Biochemist: The target is ribosome-binding factor A from Alphaproteobacteria: MKRNIKEPSSRQLKVGENLRKAISFLLQNHSFHNPIIDKSSILVSEVKISPDLSNASVYISTLGGLNNSQELIYALNNSFKPLKGPLTRELKLRRAPNLTFMLDDSFERQVYIDNLIENAKK

The starting antibody Fv, numbered sequentially along each chain, is: VH: QVQLQQSGAELARPGASVKLSCKASGYTFTTYDMNWVKQRTGQGLEWIGEINPRFGIIYYNEKFKGKATLTADKSSSTAYMQLSSLTSEDSAVYFCTRPGELDRKHRGGFGYWGQGTLVTVSA VL: QAVVTQESALTTSPGETVTLTCRSSTGAVTDGNLANWVQEKPDHLFTGLIGGTNRRLPGVPARFSGSLIGDKAALTITGAQTEDEAIYFCALQLGDDWVFGGGTKLTVL

Predicted starting complex, target first:
């Protein structure tokens, strides 16, 4: 098994959180000129960045669940591709990380866990 | 109160450049995209482009690429549009305009408008 | 290239209900086109009325409403008033661009 379970460095956590805030700001306030994105209510739960700070996984969810999520993920990846430069400059990063948007199933997992707990009480 | 105060009228010769300003007040300037719109006399409205003042992200109408250059100065809460290589076709009133109040599902638009800046290009 | 089409002129009377429409050459207008309605009064006084198809901006009178009707965006003025005499533009986000309609001149007699 090749999975690395080592915890992220302090620098990875800081860059990840700064990216999460900046991406969240854009998704809340900016028109992407893409109706799939612009009509969606998108939440960024986490940004995980690689140890060399070159790749960032952006975890998102939508209000009302994960319906039609593959089309949204495709649109987000395309729309953010040209935004690497602006994001890097505003955050004062040395190099632009590649952004990959992914679905976050944490809400569904939490609801599942909460239902198990509630059913155990019956 | 949201206010967008635009710079005064411009008179220019063909081939010159002008830089128009749009000073925002009554809201946090970096929160909203700023749009620019052209209106020629007796004609409709044309969208020129949009700038995000925080990140400097810009979308241009293809018709205005190379003609218009959008910038923003966060410290003065002012958006700018430079028009280059002016011709008589650039004679118009130009507006800055900001979206209405944000909705997670309804970003963008033309809610609040400046008073307009007349640009006249004559030989 | 996309074209947004509006009625060139409409006439109504005080108290009447009037509906302005906004059609896209690229297909049916949907919520994803973010229809905006803007009022122009004399000397280039522009006021946003509606964004996101049906979201009335703060301070806009309740008689103004936005909707989708068939394949078009629509602005309905329920109980038109003399001060509603103006030019009304719609704007649609179509692909990468915002595209304005030619405007409807509303006369209130």
């Amino acid at each position: 098994m090749k999975r690395n379970i080592k915890e992220p460095s302090s620098r990875q956590l800081k860059v990840g959180e700064n990216l999460r805030k900046a991406i969240s700001f854009l998704l809340q306030n900016h028109s992407f000129h893409n109706p799939i994105i612009d009509k969606s209510s998108i939440l960024v739960s986490e940004v995980k960045i690689s140890p060399d700070l070159s790749n960032a996984s952006v975890y998102i969810s939508t209000l009302g669940g994960l319906n039609n999520s593959q089309e949204l993920i495709y649109a987000l990846n395309n729309s953010f591709k040209p935004l690497k430069g602006p994001l890097t400059r505003e955050l004062k990063l040395r190099r632009a990380p590649n952004l990959t948007f992914m679905l976050d199933d944490s809400f569904e997992r939490q609801v599942y866990i909460d239902n198990l707990i509630e059913n155990a009480k019956k | 109160q949201v206010q967008l105060q635009q710079s005064g009228a411009e008179l220019a010769r063909p081939g010159a450049s002008v830089k128009l300003s749009c000073k925002a007040s009554g809201y946090t300037f970096t929160t909203y995209d700023m749009n620019w719109v052209k209106q020629r006399t007796g004609q409709g409205l044309e969208w020129i482009g949009e700038i995000n003042p925080r990140f400097g992200i810009i979308y241009y109408n293809e018709k205005f690429k190379g003609k218009a250059t959008l910038t923003a100065d966060k410290s003065s809460s002012t958006a700018y549009m430079q028009l280059s290589s002016l011709t008589s076709e650039d004679s118009a009133v130009y507006f800055c305009t900001r979206p209405g109040e944000l909705d997670r599902k309804h970003r963008g638009g033309f809610g609040y408008w400046g008073q307009g800046t007349l640009v006249t290009v004559s030989a | 290239q996309a074209v947004v089409t509006q009625e060139s002129a409409l006439t109504t009377s005080p108290g009447e209900t009037v509906t302005l429409t906004c059609r896209s050459s690229t297909g049916a207008v949907t919520d994803g086109n973010l229809a905006n309605w803007v009022q122009e009064k004399p000397d280039h006084l522009f006021t946003g009325l509606i964004g996101g198809t049906n979201r009335r901006l703060p301070g806009v009178p309740a008689r103004f409403s936005g909707s989708l009707i068939g394949d078009k965006a629509a602005l309905t003025i329920t109980g038109a008033q003399t001060e509603d005499e103006a030019i009304y533009f719609c704007a649609l986000q179509l692909g990468d661009d915002w595209v304005f309609g030619g405007g409807t001149k509303l006369t209130v007699l």

Structural biologist: All the structures and binding effects we discuss are computed predictions, so none should be taken as an experimental finding.

Biochemist: Could light p.Gly32Asn weaken the interaction with the target?

Structural biologist: Unlikely; it is predicted to strengthen it. Glycine in CDR-L1 only grazes target Pro35 and Lys39, whereas asparagine rests against Pro35. That added surface may explain the gain, although heavy Arg107 loses its contacts with target Leu27 and His30. This variant becomes the template, the design we build on.

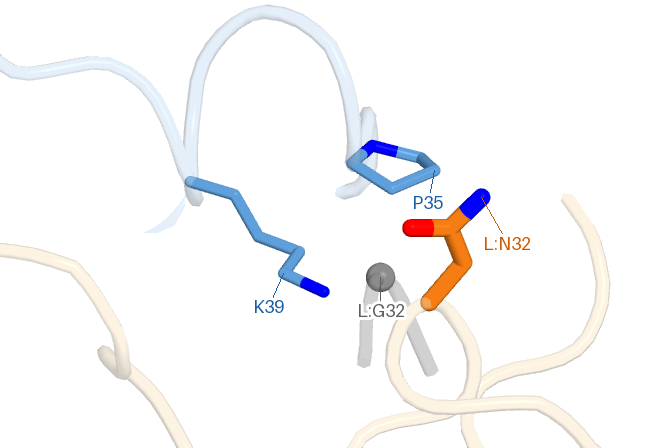
Light p.Gly32Asn is shown near target Pro35 and Lys39, with the old side chain gray, the new one orange and target residues blue. In every panel, a dashed line is a polar contact in that particular model; the discussion ignores those that don't recur across predictions.

Biochemist: Is binding impaired by heavy p.Lys105Ser?

Structural biologist: No, predicted binding is preserved. This CDR-H3 lysine lies against target Lys39, which the shorter serine hardly reaches, so that contact seems to matter little. The template stays.

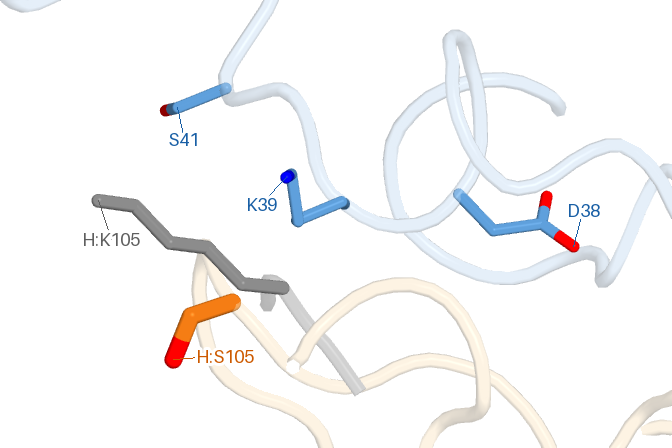
Heavy p.Lys105Ser is shown with target Asp38, Lys39 and Ser41.

Biochemist: Rank heavy p.Arg54Lys against the template: which binds more strongly?

Structural biologist: Neither; they look equivalent in the predictions, so the template stands. In CDR-H2, both residues contact target Phe25 and form a salt bridge with Glu90, suggesting that either long, positive side chain serves.

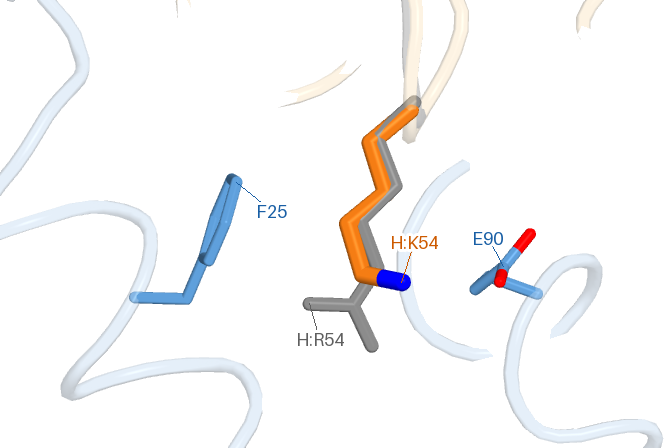
Heavy p.Arg54Lys is shown with target Phe25 and Glu90.

Biochemist: Does a variant with heavy p.Phe55Tyr and light p.Gly95Ala bind less or more avidly than the template?

Structural biologist: Less avidly, as modelled. Either ring at heavy 55 meets target Ala22, Phe25, Leu26, Leu87 and Glu90, and either residue at light 95, in CDR-L3, just brushes target His33. A hydroxyl might suit that largely greasy patch poorly, but this step cannot separate the replacements.

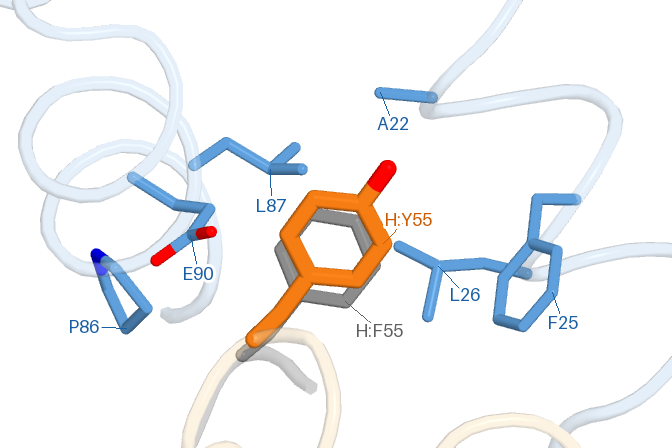
Heavy p.Phe55Tyr is shown with target Ala22, Phe25, Leu26, Leu87 and Glu90.

Biochemist: Is heavy p.Ile57Leu a gain-of-affinity replacement?

Structural biologist: No, it sharply reduces predicted affinity. The CDR-H2 isoleucine nestles against target Leu26, His30, Leu83 and Pro86; leucine keeps only His30 and Leu83. Both are hydrophobic, so the position of the branch probably matters. A new hydrogen bond from light Gln93 to target Ser31 does not compensate.

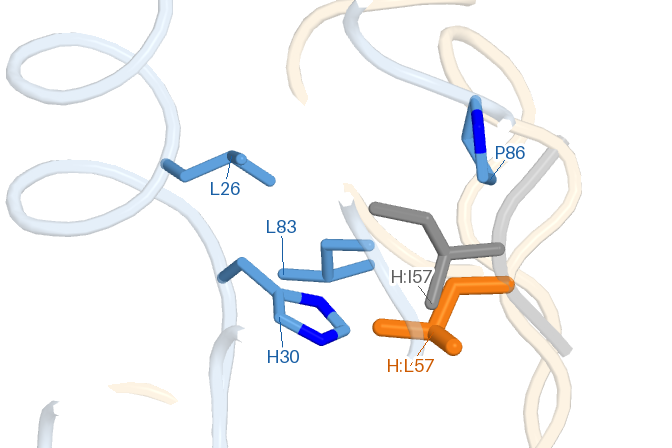
Heavy p.Ile57Leu is shown with target Leu26, His30, Leu83 and Pro86.

Biochemist: Could light p.Gly95Asp weaken the interaction?

Structural biologist: Yes, it is expected to. Glycine skims target His33, and aspartate makes no lasting contact, which explains little. The loop may prefer glycine's flexibility or disfavor another negative charge.

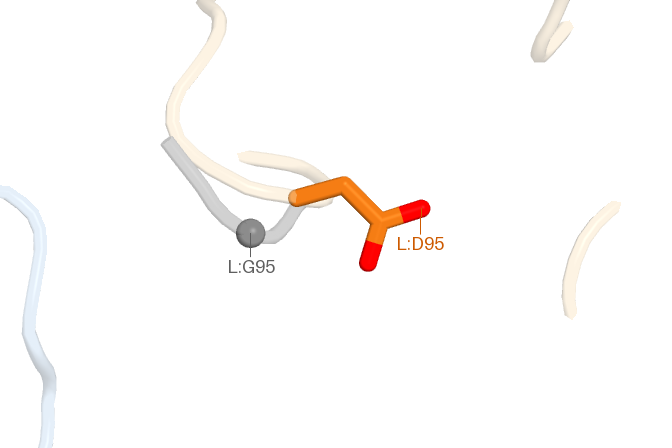
Light p.Gly95Asp is shown with no target residue close enough to draw.

Biochemist: Is binding impaired by heavy p.Arg107Trp together with light p.Gly95Gln?

Structural biologist: No, modelled binding is preserved. The CDR-H3 arginine hydrogen-bonds to the backbone of target Leu27, Gln28 and Asp38 and touches Asn29. Tryptophan keeps the Asp38 bond and leans on Lys39, while the light glutamine finds no stable partner. Heavy Arg54 adds packing against target Glu90, and light Gln93 bonds to target Ser31. Gains and losses may cancel, and the template is unchanged.

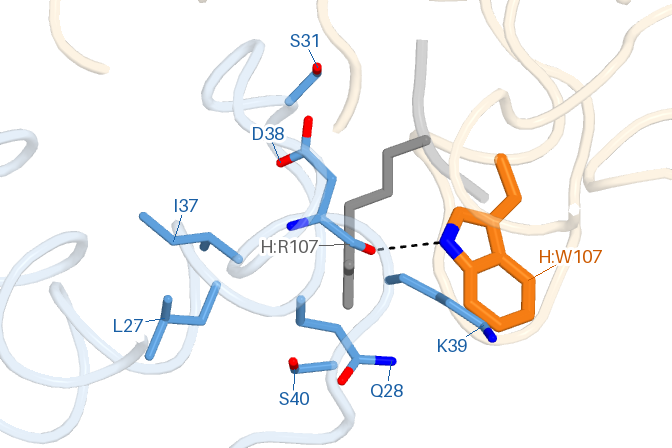
Heavy p.Arg107Trp is shown with target Leu27, Gln28, Asp38 and Lys39.

Biochemist: Which binds more strongly, light p.Asp31Gly or the template?

Structural biologist: Neither; they are predicted to be about equal. The CDR-L1 aspartate scarcely meets target Lys39, whereas glycine's backbone hydrogen-bonds to it. Heavy Arg107 also regains its bond to the backbone of target His30. Extra hydrogen bonds need not pay, since they replace bonds to water. We keep the template.

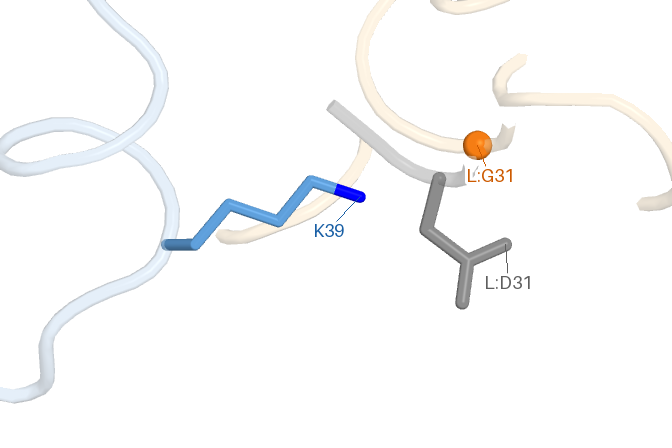
Light p.Asp31Gly is shown with target Lys39.

Biochemist: Does the heavy p.Lys105His variant bind less or more avidly?

Structural biologist: About equally, by prediction, so it is not carried forward. Packing against target Lys39 gives way to a hydrogen bond with its backbone. As with serine, the position seems tolerant.

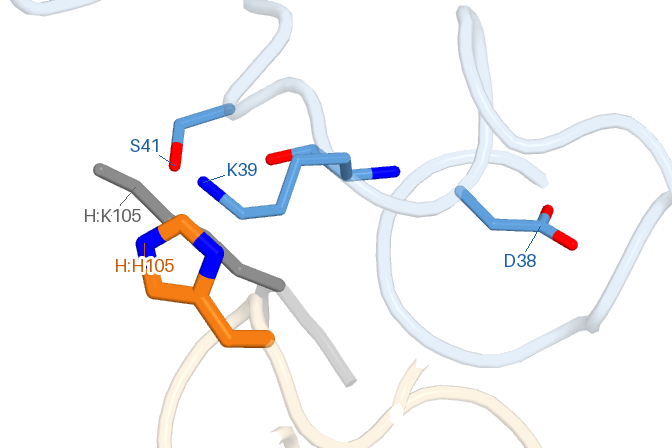
Heavy p.Lys105His is shown with target Asp38, Lys39 and Ser41.

Biochemist: Do heavy p.Ile57Tyr and heavy p.Arg104His together raise affinity?

Structural biologist: No, they reduce computed affinity. Tyrosine reaches target Pro82 and keeps Leu83, but gives up Leu26, His30 and Pro86. In CDR-H3, histidine meets target Ser41, where arginine only grazes Gln28 and Asp38. Heavy Asn52 and Arg107 gain contacts with target His30, but heavy Phe55 loses target Ala22, and heavy Lys74 its salt bridge to target Glu90. The bulky tyrosine may be responsible, though this step does not isolate it.

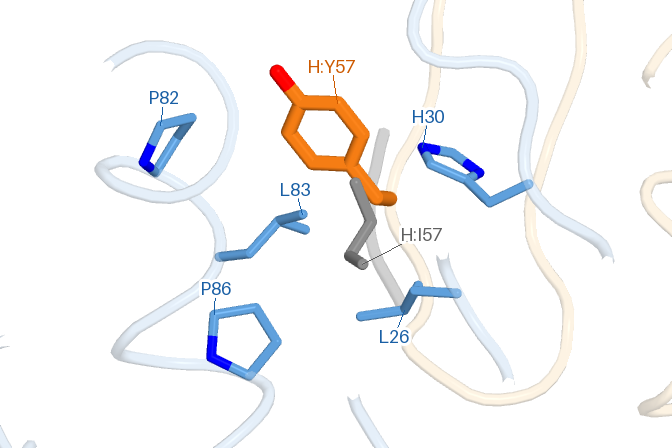
Heavy p.Ile57Tyr is shown with target Leu26, His30, Pro82, Leu83 and Pro86.

Biochemist: Could heavy p.Arg107Ala with light p.Gln93Phe weaken the interaction?

Structural biologist: Yes, it is predicted to weaken greatly. Alanine cannot supply arginine's bonds to the target backbone, and phenylalanine replaces a polar CDR-L3 residue lying against target His33. The variant cannot be placed reliably on the target, so its contacts are unknown, as is each replacement's share of the loss.

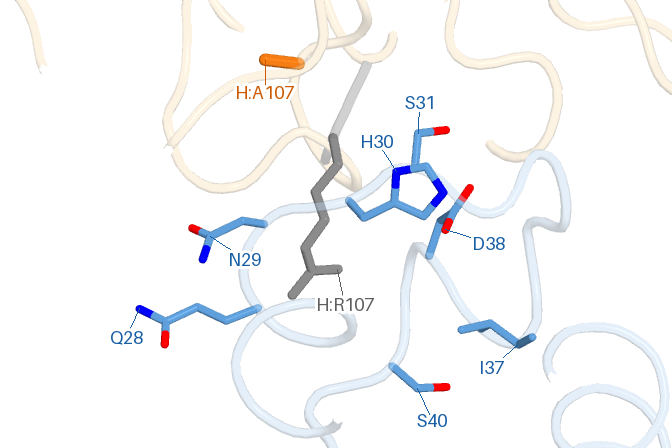
Heavy p.Arg107Ala is laid onto the template's pose, near target Gln28, Asn29, His30 and Asp38.

Biochemist: Is binding impaired by heavy p.Phe55Leu?

Structural biologist: Yes, predicted binding is impaired. Leucine retains target Leu26, Leu87 and Glu90 but loses Ala22 and Phe25, and the heavy Lys74 salt bridge goes too. Spanning this helical surface probably takes a broad ring.

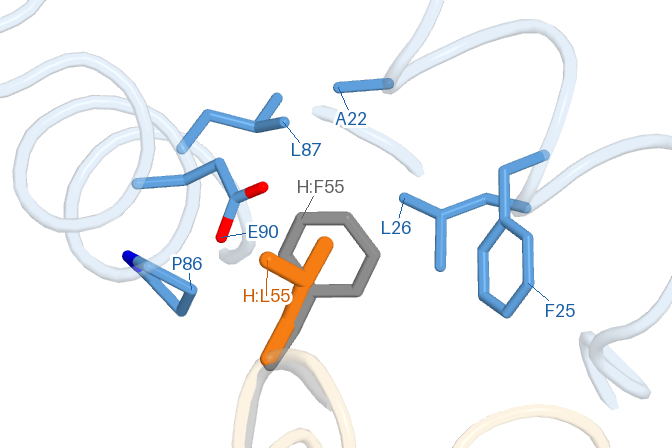
Heavy p.Phe55Leu is shown with target Ala22, Phe25, Leu26, Leu87 and Glu90.

Biochemist: How does heavy p.Asp33Thr rank against the template?

Structural biologist: The template is predicted to bind far more strongly. The CDR-H1 aspartate sits against target His30 and hydrogen-bonds to both it and the Ser31 backbone. Threonine merely brushes target Asn29 and His30. Heavy Tyr59 gains a bond to that histidine, while heavy Ile57 loses target Leu26. The carboxylate appears to anchor this target loop.

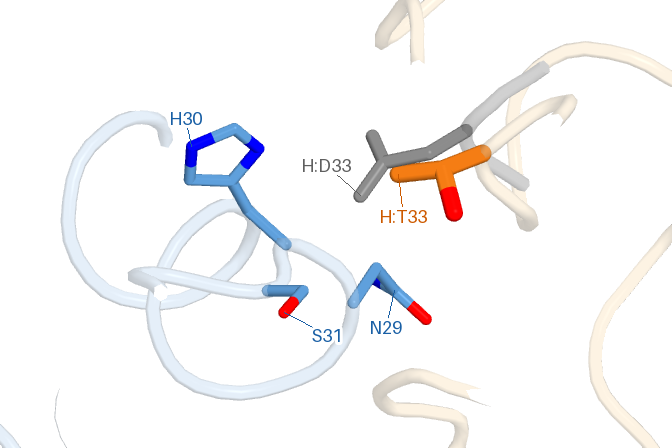
Heavy p.Asp33Thr is shown with target Asn29, His30 and Ser31.

Biochemist: Does the light p.Asp96Lys variant bind less or more avidly?

Structural biologist: More avidly, as modelled, and it becomes the template. Both residues hydrogen-bond to target His33 through the CDR-L3 backbone, so the contacts do not explain the gain. Reversing the charge may improve longer-range electrostatics.

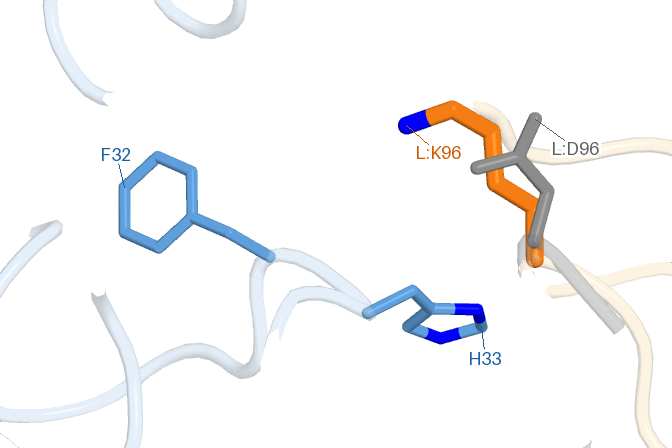
Light p.Asp96Lys is shown with target Phe32 and His33.

Biochemist: Is heavy p.Arg107Lys with light p.Leu34Phe a gain-of-affinity pair?

Structural biologist: Yes, predicted affinity improves, and both are kept. In the current template, arginine bonds to the backbone of target Gln28 and touches Asn29; lysine instead bonds to the Leu27 backbone and lies along Gln28 and His30. In CDR-L1, leucine has no lasting contact, while the larger phenylalanine reaches target Pro35 and Lys39. Either replacement, or both, could be responsible.

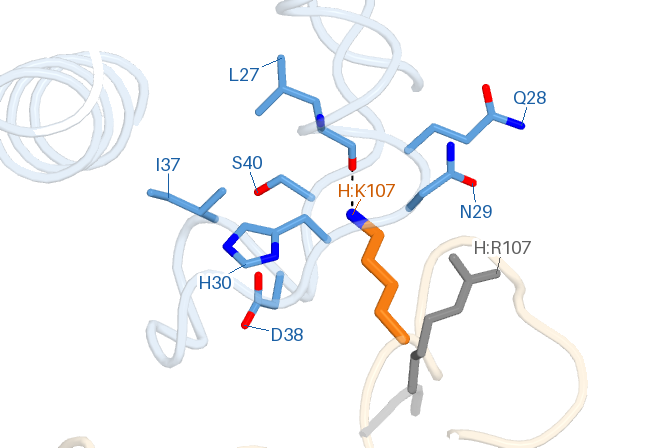
Heavy p.Arg107Lys is shown with target Leu27, Gln28, Asn29 and His30.

Biochemist: Which design is best overall?

Structural biologist: The one carrying light p.Gly32Asn, p.Leu34Phe and p.Asp96Lys with heavy p.Arg107Lys. It is predicted to bind far better than the start, with a confidently modelled interface. Its sequence is: VH: QVQLQQSGAELARPGASVKLSCKASGYTFTTYDMNWVKQRTGQGLEWIGEINPRFGIIYYNEKFKGKATLTADKSSSTAYMQLSSLTSEDSAVYFCTRPGELDRKHKGGFGYWGQGTLVTVSA VL: QAVVTQESALTTSPGETVTLTCRSSTGAVTDNNFANWVQEKPDHLFTGLIGGTNRRLPGVPARFSGSLIGDKAALTITGAQTEDEAIYFCALQLGKDWVFGGGTKLTVL

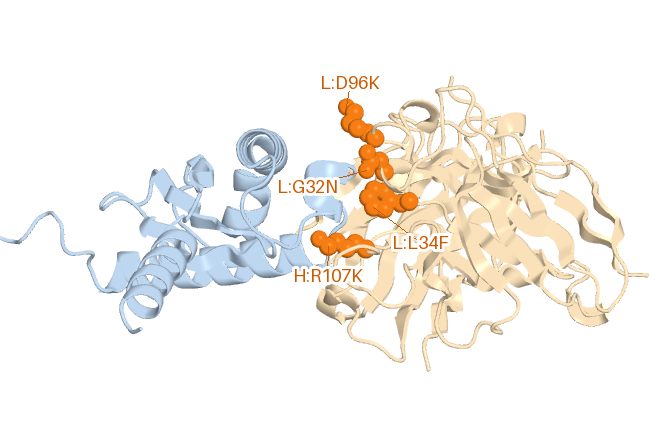
The final complex is shown with the target pale blue, the binder pale orange and side chains that differ from the start as orange spheres.

Biochemist: What does this target want from a binder?

Structural biologist: The predictions favor closely fitted hydrophobic residues against the target's helices: phenylalanine at heavy 55 and isoleucine at heavy 57, with positive charges at heavy 54 and 74 beside target Glu90. The target loop from His30 to His33 takes hydrogen bonds from heavy Asp33 and Glu50 and packing from heavy Trp47 and Tyr59, though of these only Asp33 is varied.

They also favor asparagine at light 32 against target Pro35, lysine at light 96 and, as a pair, phenylalanine at light 34 with lysine at heavy 107, where a long hydrogen-bond donor reaches the target backbone. Heavy 105 and light 31 look tolerant. The predictions argue against removing the heavy 33 carboxylate, reshaping heavy 57, shrinking heavy 55, putting aspartate at light 95, or combining alanine at heavy 107 with phenylalanine at light 93.